Biochemist: Which surface of the target does the binder cover?

Structural biologist: The antibody Fv spans a proline-rich N-terminal stretch, the start of the following helix and the C-terminal helix of an acyl carrier protein from Mumia. All structures and binding outcomes here are computational estimates, and none has been measured.

Biochemist: The target sequence is MQTPPPSVVDEIASIVDQIIPTRDDGALNPSSSFVDDLRMERPALGELALAIEERFGVRVPEEALAGTVGDVVALVERELASG

The starting Fv is VH: EVQLQESGPSLVKPSQTLSLTCSVTGDSVTRLYRSWIRKFPGNKLEYMGYIDRDGDTYYHPSLKSRISITRDTSKNQYYLQLNSVTTEDTATYYCASMHGYVWGAGTTVTVSS VL: DIVLTQSPATLSVTPGDSVSLSCRASQSVSWRLHWYQQKSHESPRLLIKYASLSISGIPSRFSGSGSGTDFTLSINSVETEDFGMYFCQQEDNWPYTFGGGTKLEIK

Structure prediction before any mutation:
């Protein structure tokens, strides 16, 4: 039985877990900051942007990764919904 | 600009099959998860189901025995089929993107003898 | 199925009033709660995602708060174009469900 696909937030959380697998279980939420809360450095942010592009077909500019998970989710969902 | 537009009959008799088409313009039908949602008289909304990018379908459990969501990539359309309708299926039917950003205008279907 | 209970069912206000609409879930949906507006003869319009995430193109007078089971949509200084139906929707567990709606109407 197939389960429904996860939300964009859940998919991004899964990608982050793959990139920094030693992170404790803390729930990723829209207010989490990639740099400040998740402590991601440029190499990891680069991997994140590429993985998001591979998974969603949406290019994530570097300035979006300076913000929160919610900022990136909003960008991804808006691009997925626009023509 | 992405647009979704529902089409199909406005009147269906009980026990028949309701068939609706959603035409997608400005986007590929396979790029997003595509949903069917209905609004009953009295403003109750029901998320009927959706078809994902790979063509896998997810249905509301109460509808699973009689619902089918399909698509045709060559026509850039996706479809709702609801079998064995009753008057309780009278509603306005919407096609929508799963993420909620784009909705069709809706089409009202009355099930009546 | 997760039941979403919206209150009040109807809210009568004068333009310029500030209002709060409640949505309560039968079990925790964490932050996976969204708000929609539907005006007469229109399709639903997404206002707020993930309890509090602002949507581009939506007036800043709309804001959301809450988590778990208790959620609020706030409209600061209601405008005449805001009258209509408001629905919450959860995407925490399948099937996804909607609240019964709150009708915002002119007093």
């Amino acid at each position: 039985m197939q389960t429904p696909p996860p939300s964009v937030v859940d998919e991004i959380a899964s990608i982050v877990d793959q990139i920094i697998p030693t992170r404790d279980d803390g729930a990723l939420n829209p207010s989490s900051s990639f740099v400040d809360d998740l402590r991601m450095e440029r190499p990891a942010l680069g991997e994140l942007a590429l993985a998001i592009e591979e998974r969603f077909g949406v290019r994530v500019p570097e300035e979006a990764l300076a913000g929160t998970v919610g900022d990136v989710v909003a960008l991804v969902e808006r691009e997925l919904a626009s023509g | 600009e992405v647009q979704l537009q529902e089409s199909g009959p406005s009147l269906v008799k009980p026990s028949q099959t309701l068939s609706l088409t959603c035409s997608v313009t400005g986007d590929s039908v396979t790029r997003l998860y595509r949903s069917w949602i209905r609004k009953f008289p009295g403003n109750k909304l029901e998320y009927m189901g959706y078809i994902d990018r790979d063509g896998d379908t997810y249905y509301h459990p109460s509808l699973k025995s009689r619902i089918s969501i399909t698509r045709d990539t060559s026509k850039n359309q996706y479809y709702l089929q609801l079998n064995s309708v009753t008057t309780e299926d009278t509603a306005t039917y919407y096609c929508a993107s799963m993420h909620g950003y784009v909705w069709g205008a809706g089409t009202t279907v009355t099930v009546s003898s | 199925d997760i039941v979403l209970t919206q209150s009040p069912a109807t809210l009568s206000v004068t333009p310029g009033d500030s209002v709060s609409l409640s949505c309560r879930a039968s079990q925790s949906v964490s932050w996976r709660l969204h708000w929609y507006q539907q005006k007469s003869h229109e399709s639903p319009r997404l206002l707020i995602k993930y309890a509090s995430l602002s949507i581009s193109g939506i007036p800043s007078r709309f804001s959301g708060s809450g988590s778990g089971t208790d959620f609020t949509l706030s409209i600061n200084s209601v405008e005449t174009e805001d009258f209509g139906m408001y629905f919450c929707q959860q995407e925490d567990n399948w099937p996804y469900t909607f609240g019964g709606g709150t009708k915002l109407e002119i007093k």

Numbering runs sequentially along each chain. HC and LC mark the binder's heavy and light chains, and residues without a prefix belong to the target. What does HC Y101L do in CDR-H3?

Structural biologist: It is predicted to weaken binding. The tyrosine hydrogen-bonds to E77 and lies against E77 and A81. Leucine cannot make that bond, but the mutant has no reliable pose, so the cause is uncertain. The starting design remains the running best.

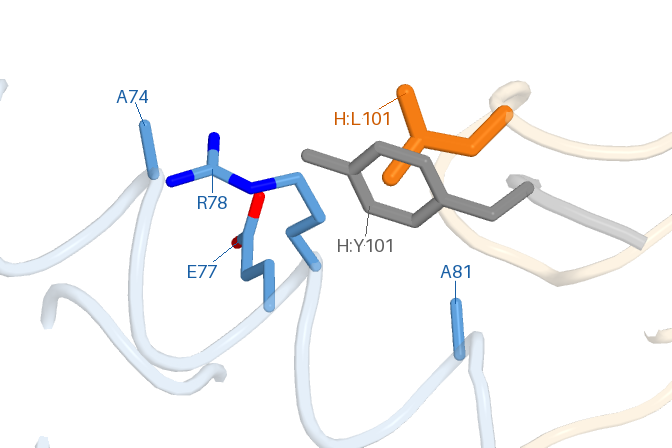
HC Y101L near E77 and A81, with the old side chain gray, the new one orange and target residues blue. Throughout, dashed lines are the polar contacts of just the one model drawn; the discussion ignores those that don't recur across predictions.

Biochemist: What about LC Y50T, in CDR-L2?

Structural biologist: That is expected to hurt badly. The tyrosine covers V9, P30, V73 and E77 and hydrogen-bonds to E77. Threonine is probably too short to span this largely nonpolar patch, though its placement cannot be modelled with confidence.

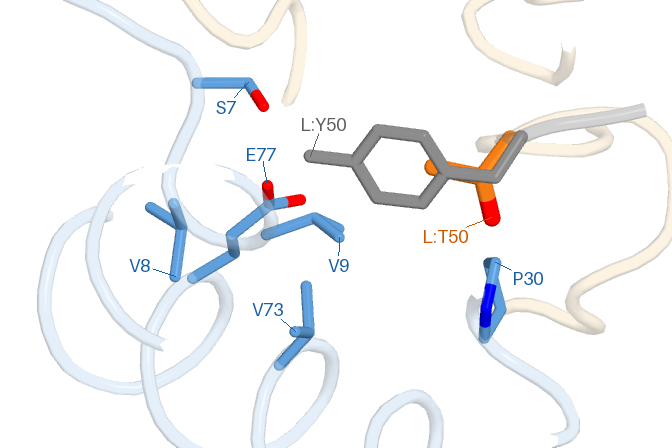
LC Y50T laid onto the earlier design's pose, near V9, P30, V73 and E77.

Biochemist: And HC Y50L in CDR-H2 together with HC H99T in CDR-H3?

Structural biologist: The pair is predicted to improve binding greatly and becomes the running best. Leucine keeps the tyrosine's contact with P5. The histidine only grazes V8 and E77, whereas threonine settles against E77, and HC Y33 gains a hydrogen bond to the P6 backbone. Smaller side chains may let the surfaces fit more closely, but neither edit can be credited alone.

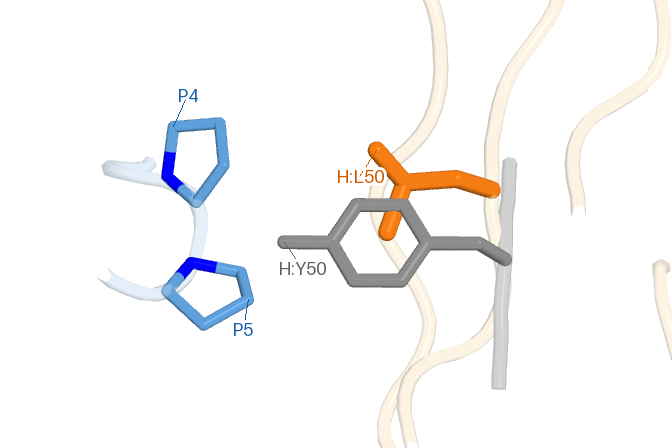
HC Y50L beside P4 and P5.

Biochemist: How does HC L32F, in CDR-H1, fare with HC Y101D?

Structural biologist: This mutant is expected to reduce affinity. Phenylalanine rests on L80 as leucine does, but aspartate gives up the tyrosine's contacts with E77 and A81. HC V2 trades its S82 contact for a backbone bond to A81, while LC Y50 loses V73 and its bond to E77. Repulsion between the aspartate and E77 is plausible, although the edits are not separated.

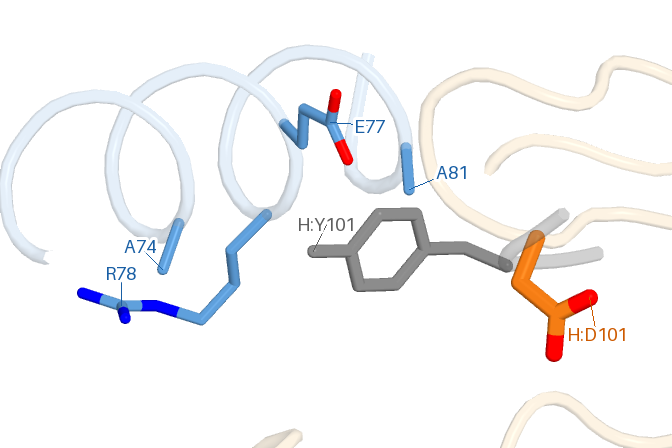
HC Y101D near E77, R78 and A81.

Biochemist: What happens with HC L32D plus LC W94L in CDR-L3?

Structural biologist: Together they are predicted to strengthen binding, and both join the running best. Aspartate still touches L80. The tryptophan meets only P4, while leucine reaches Q2, P4 and P5, suggesting that a branched side chain nestles better along these prolines. HC R31 also gains a bond to the G57 backbone, HC Y33 reaches S7, and HC V2 shifts from S82 to the A81 backbone. Either edit could be responsible.

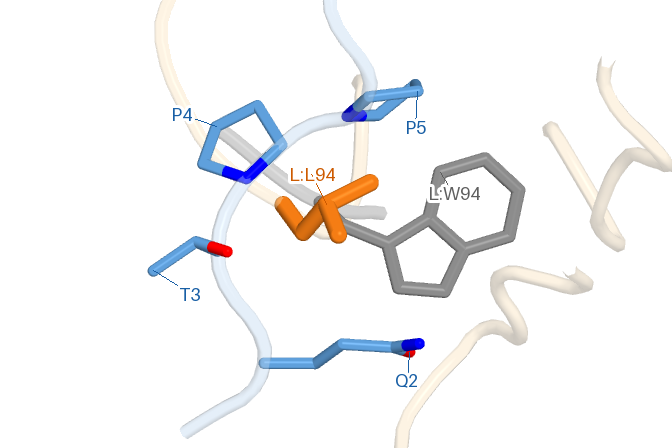
LC W94L alongside Q2, P4 and P5.

Biochemist: And LC Y96W, in the same loop?

Structural biologist: It is predicted to be harmless but brings no gain, so it is left out. Either ring sits against P5, and HC Y33 loses its S7 contact. The larger ring seems to find nothing more to hold.

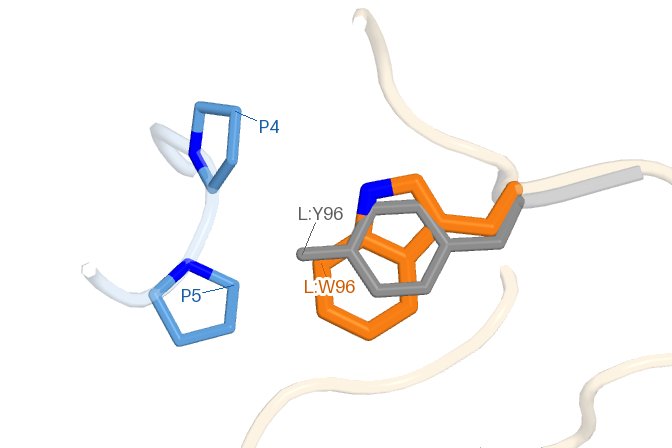
LC Y96W next to P4 and P5.

Biochemist: What does LC Y50R do?

Structural biologist: It is predicted to impair binding severely. The tyrosine's contacts with V9, P30, V73 and E77 disappear, and the binder adopts a different pose, with arginine against P21 and A44 and in a salt bridge with E47. A flexible, charged side chain presumably suits the original patch poorly, and the new salt bridge does not compensate.

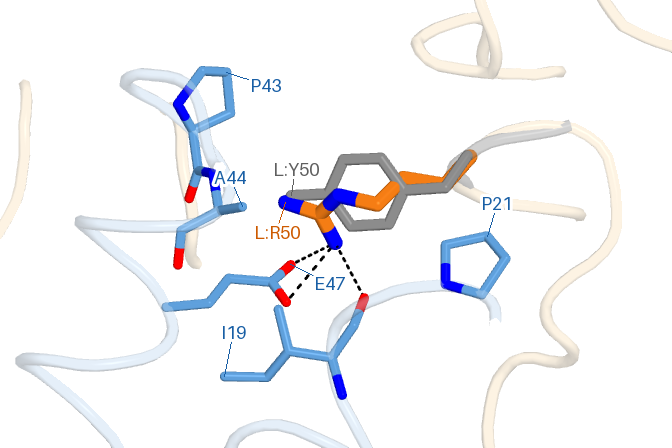
LC Y50R near P21, A44 and E47, with the old binder laid onto the mutant's pose.

Biochemist: Suppose HC R31K in CDR-H1 is paired with HC D54E in CDR-H2?

Structural biologist: That is expected to hurt, although both charges are preserved. Lysine keeps the L80 contact but lacks arginine's hydrogen bond to the G57 backbone. Glutamate loses the aspartate's salt bridge with R55 and finds no stable partner, and HC Y33 leaves S7. Length and geometry may matter as well as charge, at one site or both.

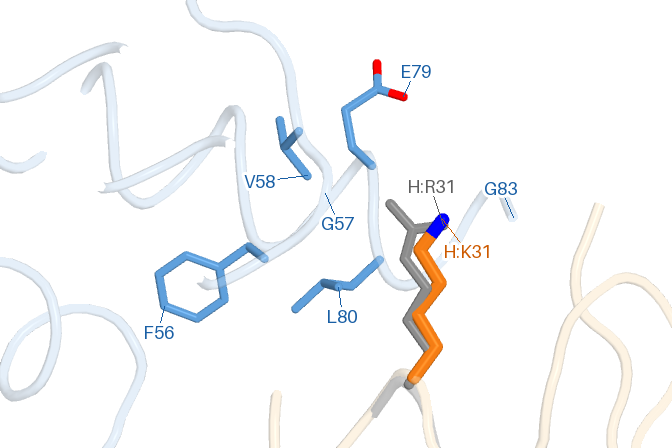
HC R31K near G57 and L80.

Biochemist: What about HC Y58S, in CDR-H2?

Structural biologist: It is predicted to weaken binding sharply. The tyrosine lies along Q2, P4 and P5, whereas serine merely brushes Q2. Aromatic rings stack well against proline, so losing that surface is a likely cause. Across the interface, HC R31 lets go of G57 and L80, and HC D27 of G83. New contacts with P4, P5 and P30 apparently cannot make up for this.

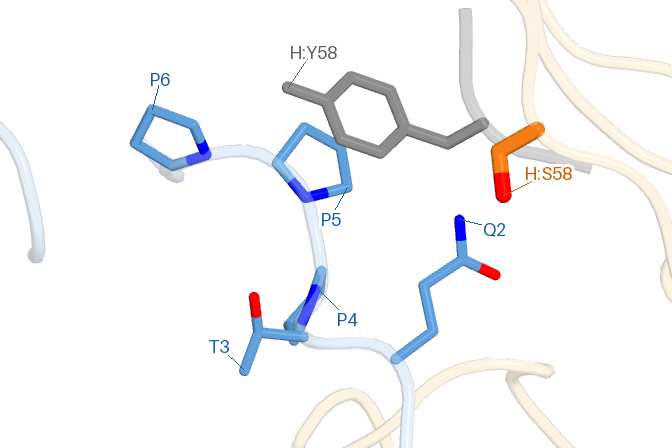
HC Y58S beside the stretch from Q2 to P6.

Biochemist: And HC Y101L on the current running best?

Structural biologist: Here it is expected to enhance affinity, and it is carried forward. In this background the tyrosine touches E77, R78 and A81 but has no hydrogen bond to E77, so replacing it may cost less than in the starting design. Leucine retains E77 and A81. LC Y96 gains P4, while LC Y50 loses V73 and its bond to E77. These contacts do not clearly explain the gain, but the reversal shows that an edit's predicted effect depends on the rest of the binder.

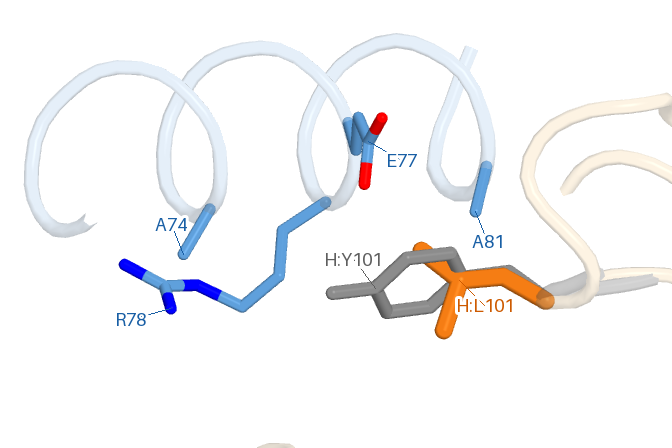
HC Y101L near E77, R78 and A81.

Biochemist: What of LC N93L, in CDR-L3?

Structural biologist: Affinity is expected to stay about the same, so the asparagine remains. It only skims Q2 and P4, and leucine only skims P4. Added hydrophobicity probably achieves little at the rim.

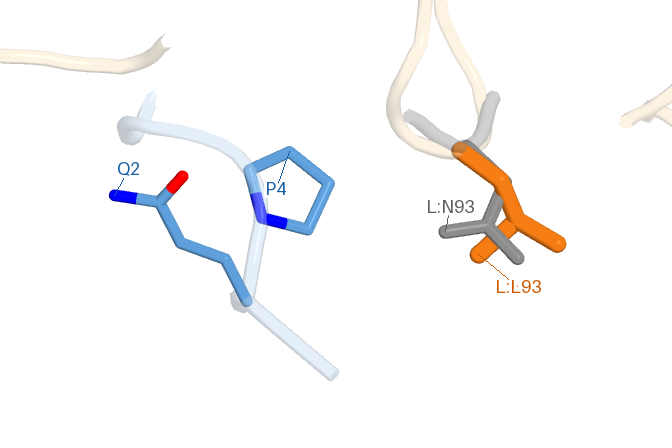
LC N93L near Q2 and P4.

Biochemist: How about HC D32V with HC Y58S?

Structural biologist: The combination is predicted to be harmful. Valine has a much fainter contact with L80 than aspartate, and serine loses the tyrosine's hold on Q2 and P5. HC R31 again loses its bond to G57. The result fits the earlier HC Y58S mutant, leaving the valine's own effect unclear.

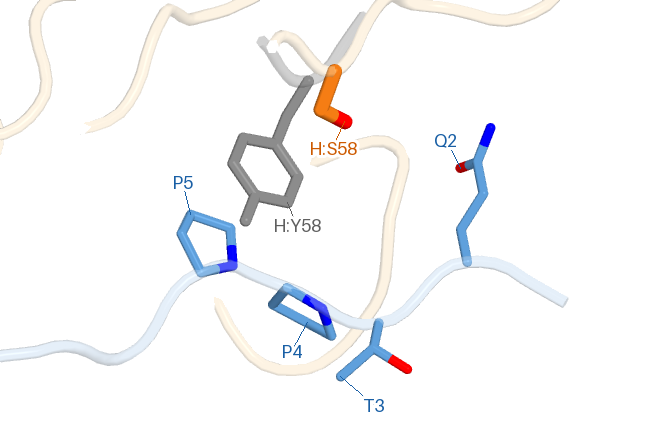
HC Y58S near Q2, P4 and P5.

Biochemist: And HC Y33F in CDR-H1 with LC D92W in CDR-L3?

Structural biologist: They are predicted to leave binding essentially unchanged, and neither is kept. The tyrosine touches S7 and hydrogen-bonds to E11 and the P6 backbone, while phenylalanine simply rests on P6. At LC 92, either residue hardly reaches P4. Ring packing may offset the lost bonds, though the paired edit could mask a cost.

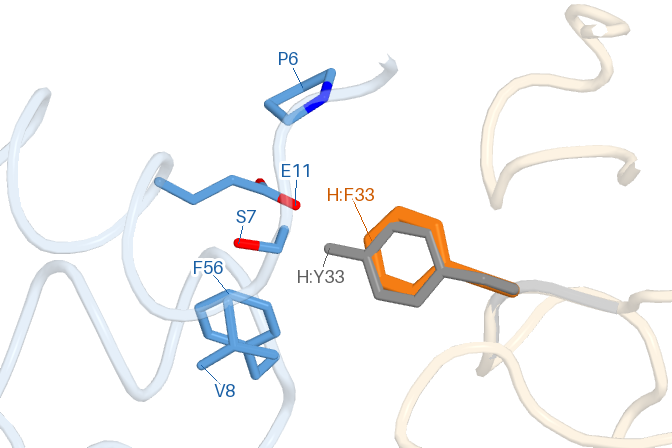
HC Y33F near P6, S7 and E11.

Biochemist: What do HC D27F, in CDR-H1, and HC L50I do together?

Structural biologist: They are expected to make little difference, so the running best stands. Phenylalanine adds L80 to the aspartate's G83 contact, isoleucine meets P5 as leucine does, and HC Y58 gains P4. However, HC R31 loses L80 and its bond to G57, so gains and losses may cancel.

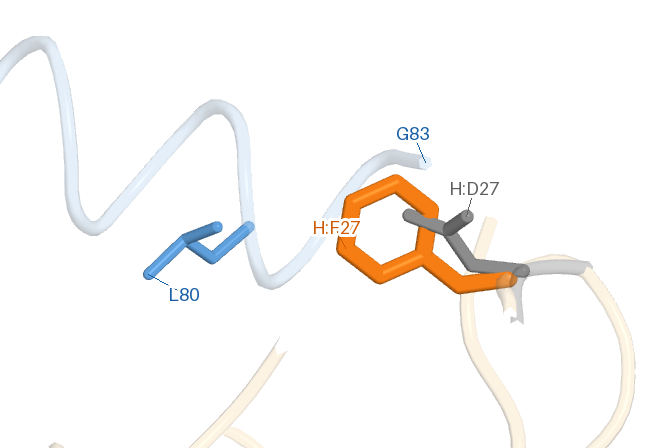
HC D27F beside L80 and G83.

Biochemist: And LC Y50F?

Structural biologist: This edit is predicted to be harmless, with no advantage that would carry it forward. Phenylalanine keeps V9 and P30 and adds V73. The tyrosine no longer bonds to E77 in the running best, so its hydroxyl appears dispensable. Alongside the threonine and arginine mutants, this points to the ring as the useful part.

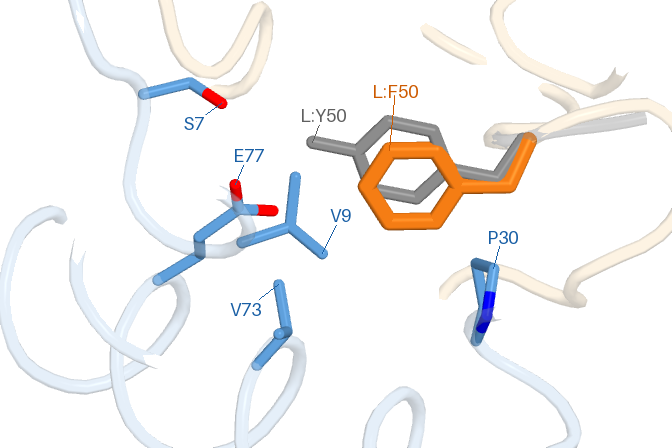
LC Y50F near V9, P30 and V73.

Biochemist: What about HC D32S combined with LC Y50W?

Structural biologist: That mutant is expected to reduce affinity substantially. Serine has only a glancing contact with L80, where aspartate sits firmly. Tryptophan keeps V9 and P30 and extends to S7, but hydrogen bonds vanish between HC R31 and G57, HC Y33 and E11, and HC R53 and R55. The bulkier ring may shift the binder, or serine may support CDR-H1 less well; the pair cannot tell us which.

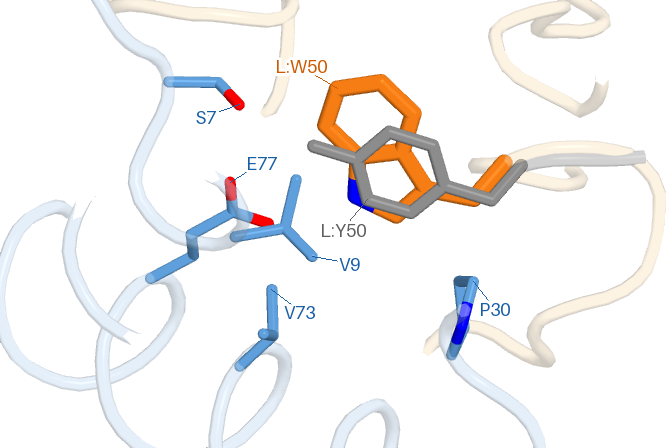
LC Y50W near S7, V9 and P30.

Biochemist: And HC G26Y, in CDR-H1, with HC L101D?

Structural biologist: They are predicted to impair binding. Glycine scarcely reaches G83, and tyrosine only grazes S82 and G83. Aspartate abandons the leucine's contacts with E77 and A81. Although LC Y50 regains V73 and E77, HC R31 loses its bonds to the F56 and G57 backbones, and HC D32 leaves L80. An acid beside E77 is again suspect, but again it is not isolated.

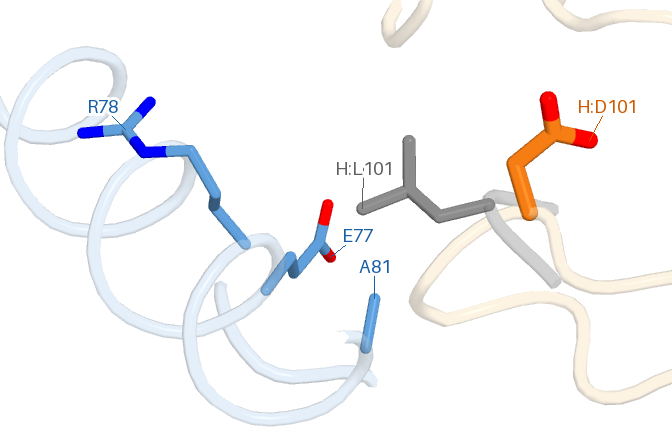
HC L101D near E77, R78 and A81.

Biochemist: Which design comes out best overall?

Structural biologist: The one carrying HC L32D, HC Y50L, HC H99T, HC Y101L and LC W94L. It is predicted to bind far better than the starting design, with a confidently modelled interface.

Its sequence is VH: EVQLQESGPSLVKPSQTLSLTCSVTGDSVTRDYRSWIRKFPGNKLEYMGLIDRDGDTYYHPSLKSRISITRDTSKNQYYLQLNSVTTEDTATYYCASMTGLVWGAGTTVTVSS VL: DIVLTQSPATLSVTPGDSVSLSCRASQSVSWRLHWYQQKSHESPRLLIKYASLSISGIPSRFSGSGSGTDFTLSINSVETEDFGMYFCQQEDNLPYTFGGGTKLEIK

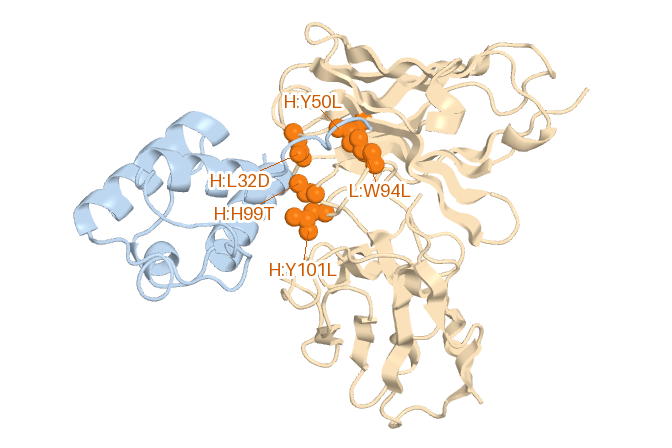
The whole final complex, with the target pale blue, the binder pale orange and side chains that differ from the start as orange spheres.

Biochemist: So what does this target want from a binder?

Structural biologist: The predictions favor a tyrosine ring at HC 58 along Q2 and P5, and tyrosine or phenylalanine at LC 50 over V9 and P30. Leucines at HC 50 and LC 94 suit the N-terminal prolines, and threonine at HC 99 and aspartate at HC 32 fit against E77 and L80, though all of these arrive in pairs. With those in place, leucine is favored at HC 101 against E77 and A81.

Polar contacts surround this packing. HC R31 bonds to the F56 and G57 backbones, while LC R32, HC R53 and LC K49, none edited on its own, form salt bridges with D10, E11 and E77, respectively.

The predictions argue against serine at HC 58 and threonine or arginine at LC 50. Less certainly, they disfavor tryptophan at LC 50, aspartate at HC 101 and combining HC R31K with HC D54E. Extra hydrophobic bulk at LC 92, LC 93 or LC 96 shows no predicted benefit.